The target is a class I SAM-dependent methyltransferase from Bradyrhizobium japonicum, or possibly one domain of it. The site spans several helices, neighbouring loops and a little strand, and the binder is a 79-residue helical miniprotein. All structures and effects here come from computation, and real binding may differ.

Target sequence: MEQPSGHAENADQIAYWNGPSGQRWADRHAAQESLLGPIADVLIDRARPKPGERVLDVGCGSGATTFAFAKAVAPDGFALGLDVSDPMLSQARAFAPKGLPLDFVLADATVHPFEPVSFDLLASRFGVMFFADPVASFTNLRRALKPSGRLPPP

Starting binder: GYIEELEEIIKEAGEAASKLSPNDSGLKRLAKAVSGNAYISAVLFKNAEKGDNEEPEKIYNKLKKEAEDLIDEELDKLE

Structure prediction before any mutation:
């Protein structure tokens, strides 16, 4: 399995989610989504994605929130799911409904060279919780966001 | 300030989780950690390039550790 290039300080998270623990978590997808699905519903409701918007979904896991965002912004919008975990993104790509305006990238949000000023909305169910250097990470994520761009209210 | 808002958000999340599943202390802990982290992440995002981030970063790291511990516990249940 490949691991993303990453910020040195995030190495523990990258190793965790790409090692045996990450694989066990990915293997239990149905239990995972039963637990986390209600949180995804709240996230979508608070984010209020609109048709045509571009959404960055940080720590997308196996893709459920990315699918929902892509559906809400379709057809002219776009949702990019980003995660450090290869096993989770393999599931995301396998589960992705056809025809939705989405893509996935295996990357560390702290150092990924996002196209600047590209996204209307930055959303995360869990992914922003685990940064080793959250100031550096949010600085990089801010570069990707349009001046009018937003985070969902807590 | 934001500390008082954080404490209220954490308390409300714990209460909501308790109503859904009164005997599930793990759900209560998870709801508190996730909700607290969402709030403190918004604080850090707003101030990322400017401001004094020392205290918000400490709170962020505390909530991160609580979430990491919970993930390990839940993964052990899935074995």

Each step mutates the baseline, the best design so far. Every mutation is in the binder.

## Step 1: Four aliphatic positions

What happens when V34I and L44E in helix 2 are combined with I71T and L75I in helix 3? Predicted binding is reduced. In the baseline, Val34 touches the target's Phe126 and Met129, Leu44 its Pro134 and Phe138, Ile71 its Tyr16, Trp17 and Phe130, and Leu75 its Ser21, Arg24 and Trp25. The variant cannot be placed reliably. Polar groups at 44 and 71 may suit their greasy surroundings poorly, but no mutation is isolated.

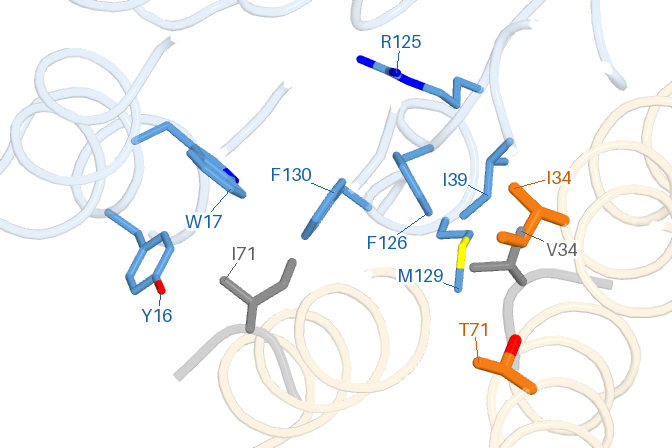
V34I and I71T, with old side chains in gray, new ones in orange, and target residues including Trp17, Phe126 and Phe130 in blue. Here and below, any dashes link polar atoms that lie close in one sampled model; the discussion ignores those that don't recur across predictions.

## Step 2: Both helices and a loop

How do S41F, A48N, K64Y and L78I fare together? The design ranks lower, and its position becomes uncertain. Originally, Ser41 lies against the target's Phe138, Ala48 grazes the same helix, and loop residue Leu78 meets the target's Trp25 and Ala31. Lys64 rests on the target's Met129 and Phe130 and hydrogen-bonds to its Phe131 backbone. Any of the four changes could be responsible.

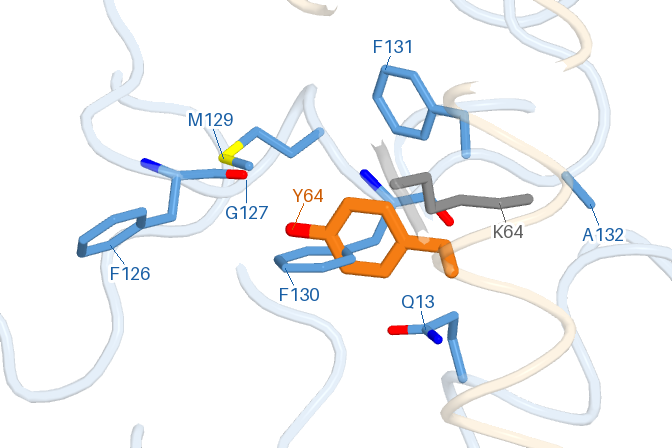
K64Y near the target's Met129, Phe130 and Phe131, with the variant laid onto the earlier pose.

## Step 3: Charges on helix 2

What about L44E with K46R? The pair is predicted to impair binding, and no dependable pose emerges. Lys46 only brushes the target's Arg142, and arginine keeps its charge. The likelier cause is Glu44, which puts a carboxylate where leucine covered the target's nonpolar Pro134 and Phe138.

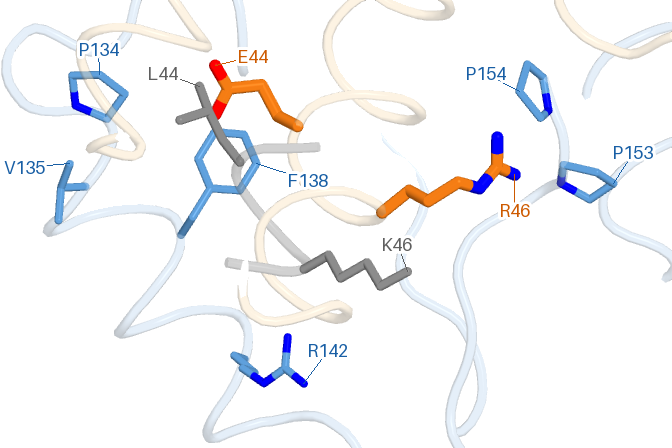
L44E and K46R beside the target's Pro134, Phe138 and Arg142.

## Step 4: Glutamate at 71

What does I71E do alone? Predicted affinity decreases, again without a reliable pose. Ile71 sits among the target's Tyr16, Trp17 and Phe130. A charge buried there would shed water and find no opposite charge among the rings, which probably explains the loss.

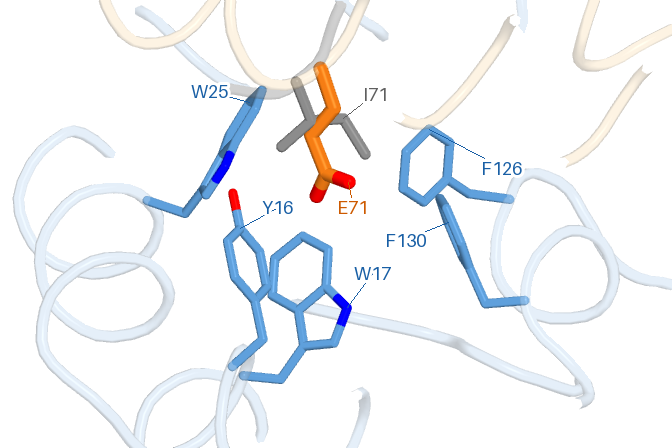
I71E among the target's Tyr16, Trp17 and Phe130.

## Step 5: Serine and leucine

And if I71L is paired with A38S? Predicted binding is improved, and both enter the baseline. Leu71 keeps the target's Trp17 and Phe130, gives up its Tyr16, and reaches its Trp25 and Phe126. In helix 2, Ser38 settles against the target's Pro154, which alanine hardly reached. Leucine's shape may fit the aromatic cluster better, though the credit cannot be divided.

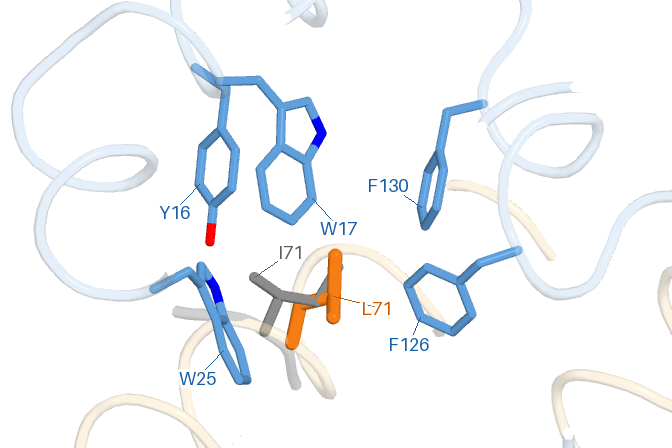
I71L with the target's Trp17, Trp25, Phe126 and Phe130.

## Step 6: Positions 20 and 45

How does the design respond to L20K and F45L? It ranks higher, and both are kept. Phe45 in helix 2 contacts the target's Leu122, Phe138, Arg142, Leu145 and Leu151. Leu45 retains these and adds the target's Leu141, although a backbone hydrogen bond to Arg142 goes. In helix 1, Leu20 skimmed the target's Pro38, while Lys20 makes no lasting contact. A snugger fit at 45 is plausible, but lysine may also contribute.

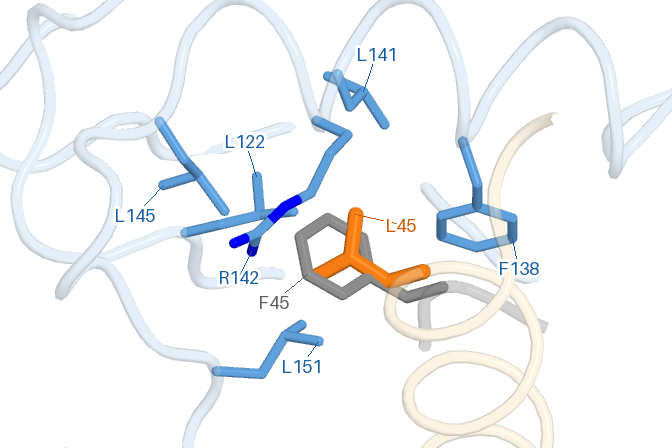
F45L among the target's Leu122, Phe138, Leu141, Leu145 and Leu151.

## Step 7: A ring at 34

What follows from V34F? Predicted affinity increases, so it joins the baseline. Val34 now touches the target's Ile39 and Phe126; phenylalanine keeps both and extends to its Val42, Leu43 and Arg125. The ring appears to fill a largely hydrophobic space that valine left open. Next door, the binder's Ser35 gains a hydrogen bond to the target's Arg46.

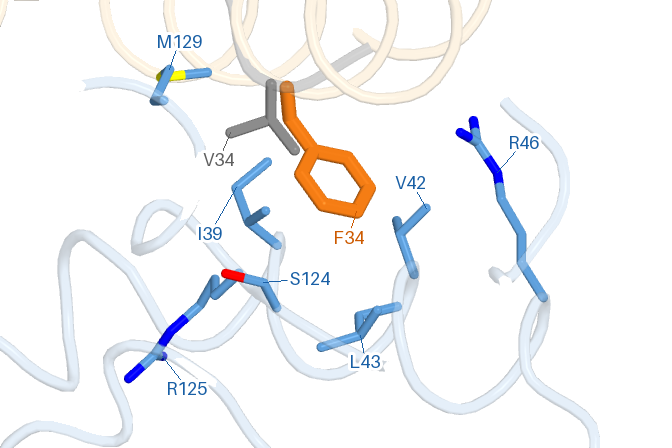
V34F with the target's Ile39, Val42, Leu43 and Arg125.

## Step 8: Helix 2 and the C-terminus

What is the effect of A33L with E79Q? Predicted binding is essentially unchanged, and the baseline stays. Leu33 leans on the target's Met129, which alanine only grazed, while neutral Gln79 loses glutamate's salt bridge to the target's Arg24. The effects may cancel, or both may be small.

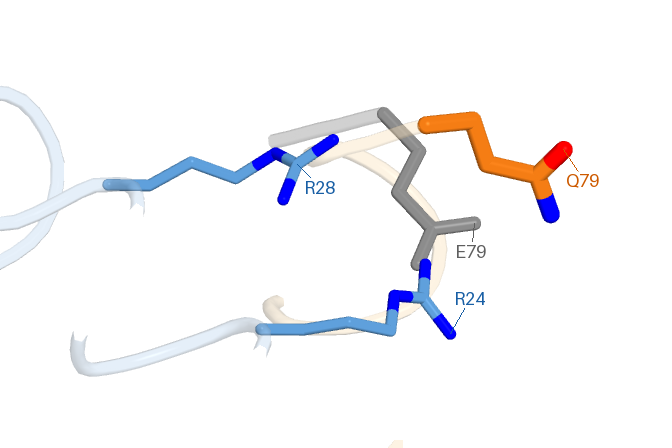
E79Q beside the target's Arg24 and Arg28.

## Step 9: Helix 3 and the C-terminus

Suppose E79Q is paired with N61Y instead: what then? This is predicted to be tolerated, with no clear gain, and is not kept. Asn61 hardly reaches the target's Pro134, whereas Tyr61 rests on it and hydrogen-bonds to the target's Ala132 backbone. The salt bridge at 79 disappears again, suggesting that it is dispensable.

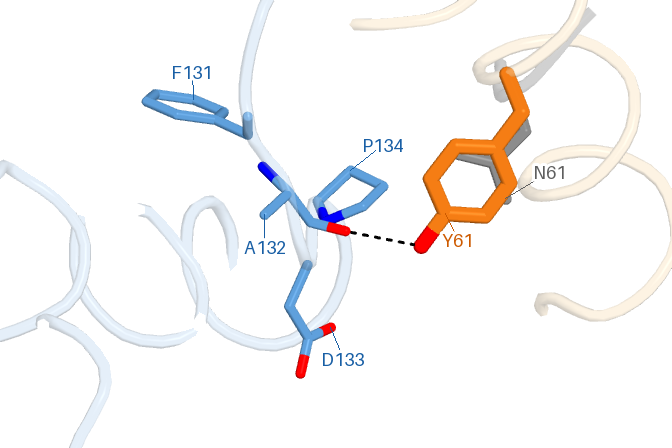
N61Y near the target's Ala132 and Pro134.

## Step 10: Tyrosine at 68

How does E68Y fare in helix 3? It ranks far lower. Glu68 touches the target's Phe130, and tyrosine keeps that contact while adding the target's Tyr16. Elsewhere, the bond from the binder's Ser35 to the target's Arg46 is lost, but the contacts do not readily explain so large a drop.

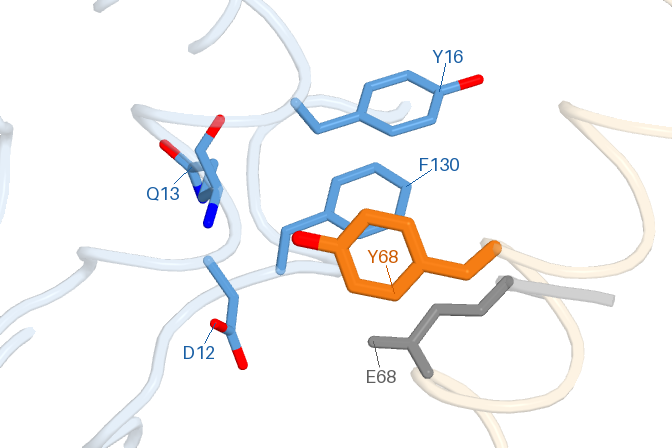
E68Y beside the target's Tyr16 and Phe130.

## Step 11: Phenylalanine at 41

What does S41F do on its own? It is predicted to be severely damaging. Serine touches only the target's Phe138; the ring also reaches its Leu122, Val128 and Leu151. Meanwhile, the binder's Leu45 loses the target's Leu145. The ring probably crowds the patch that Leu45 uses, so more contacts need not mean a better fit.

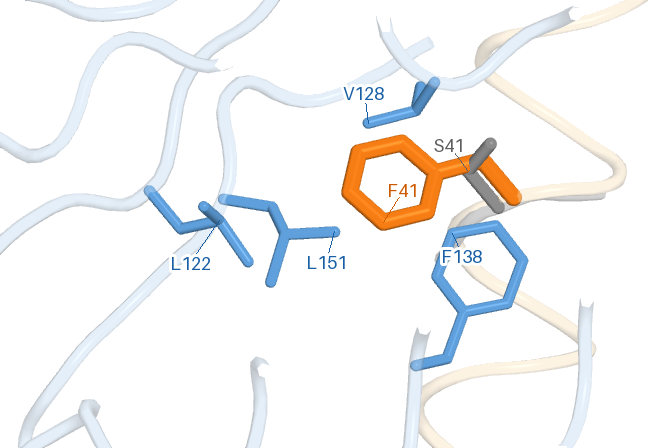
S41F with the target's Leu122, Val128, Phe138 and Leu151.

## Step 12: Along helix 3

What comes of K64L with D72P? Predicted affinity decreases sharply, and no trustworthy pose remains. Leucine's side chain cannot replace the hydrogen bond from Lys64 to the target's Phe131 backbone. Asp72 only skims the target's Tyr16, but proline there could disrupt helix 3. Either might account for the result.

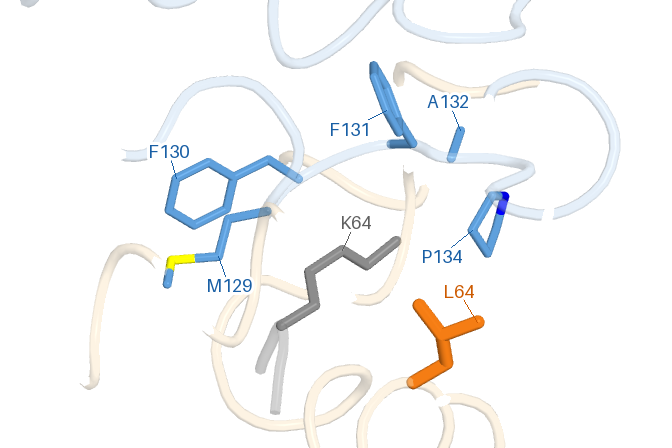
K64L near the target's Phe130 and Phe131, with the variant laid onto the earlier pose.

## Step 13: One turn apart

How does S41F behave alongside L45D? Predicted binding is greatly reduced. Phe41 lies against the target's Val128, Phe138 and Leu151. Asp45 forms a salt bridge with the target's Arg142 but abandons all of leucine's hydrophobic contacts. That looks a poor trade, although S41F alone already causes a large fall.

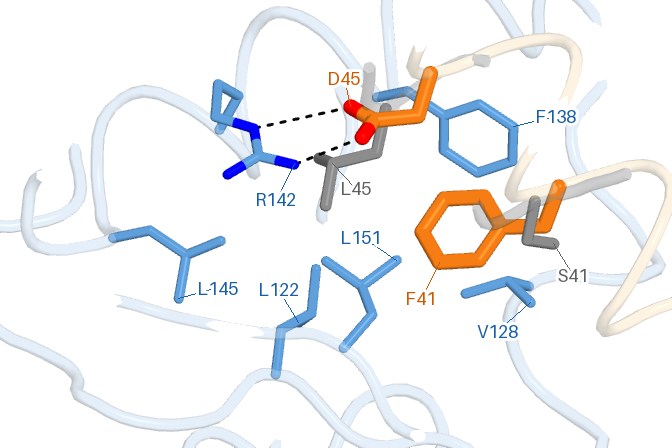
L45D and S41F with the target's Val128, Phe138, Arg142 and Leu151.

## Step 14: A ring at 75

What does L75F bring? The design ranks about level, so the baseline stands. Leu75 rests on the target's Arg24 and Trp25. Phenylalanine keeps Trp25 and exchanges Arg24 for the target's Arg28, Gln32 and Leu35. There seems to be room for a ring, with little reward for it alone.

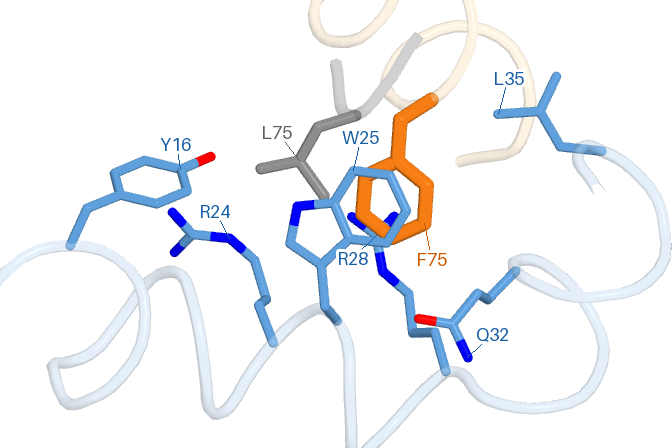
L75F near the target's Trp25, Arg28, Gln32 and Leu35.

## Step 15: Redistributing bulk

What if F34S is combined with S41L? The pair is predicted to impair binding severely, leaving the pose undetermined. Serine removes the ring that reached the target's Ile39, Val42 and Leu43, while leucine adds bulk beside its Phe138. An emptied pocket and crowding at 41 both fit earlier steps, and cannot be separated here.

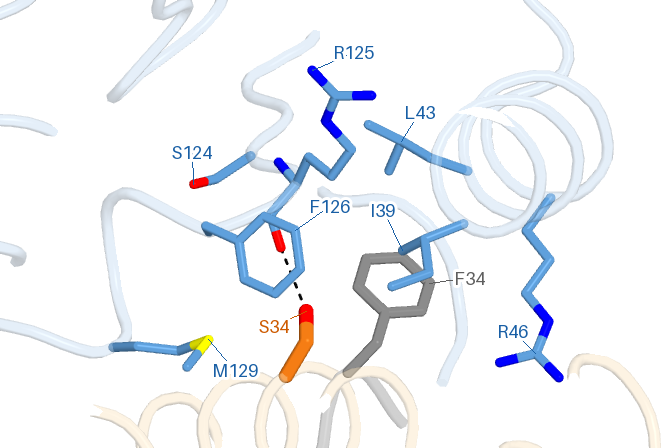
F34S with the target's Ile39, Leu43 and Phe126.

## Step 16: Three helix 2 positions and 75

How do S41A, A48V, E49K and L75F work together? They are predicted to be advantageous, and all are kept. Ala41 preserves serine's contact with the target's Phe138. Ala48 touched the target's Arg142, whereas Val48 covers its Val135, Phe138 and Thr139. Lys49 lies against that arginine despite the like charge, where Glu49 had no stable partner.

Phe75 keeps the target's Arg24 and Trp25, adds its Arg28, Ala31, Gln32 and Leu35, and bonds to Arg28 through the backbone. Since L75F alone was neutral, the gain probably involves the helix 2 changes, perhaps through closer nonpolar packing around the target's Phe138.

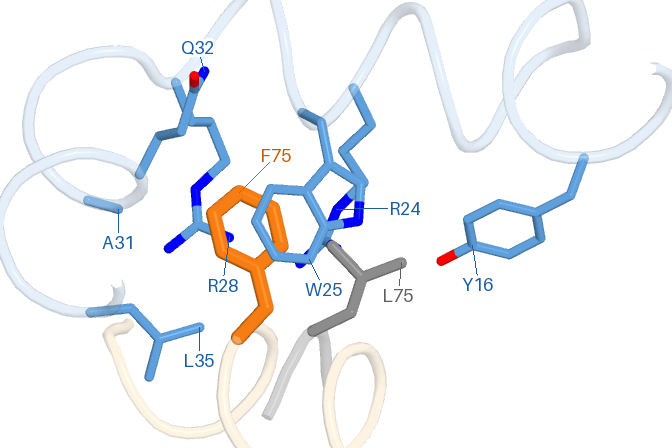
L75F with the target's Arg24, Trp25, Arg28, Ala31, Gln32 and Leu35.

## The resulting design

The step 16 design is the best overall, ranking far above the start with a confidently predicted interface. It carries L20K, V34F, A38S, S41A, F45L, A48V, E49K, I71L and L75F.

Final binder: GYIEELEEIIKEAGEAASKKSPNDSGLKRLAKAFSGNSYIAAVLLKNVKKGDNEEPEKIYNKLKKEAEDLLDEEFDKLE

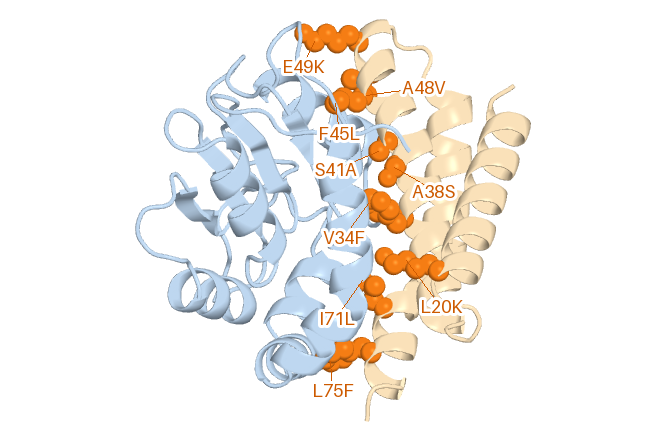
The whole final complex, with the target pale blue, the binder pale orange, and side chains that differ from the start as orange spheres.

## What the target wants

The predictions favor hydrophobic side chains sized to each patch. On binder helix 2, that means phenylalanine at 34 against the target's Ile39, Val42, Leu43 and Phe126. Around the target's Phe138, they favor a small residue at 41 and leucine at 44 and 45, with valine at 48, though the evidence for 44, 45 and 48 comes from combined mutations.

On helix 3, they favor leucine at 71 near the target's Trp25 and Phe126, and accept leucine or phenylalanine at 75. The binder's Tyr60, never mutated, and Lys64 hydrogen-bond to the backbone of the target's loop around Phe131 and look worth keeping, while the salt bridge from 79 appears optional.

The predictions argue against bulk at 41, tyrosine at 68 and glutamate at 71. Less certainly, they also disfavor acids at 44 or 45, serine at 34 and proline within helix 3.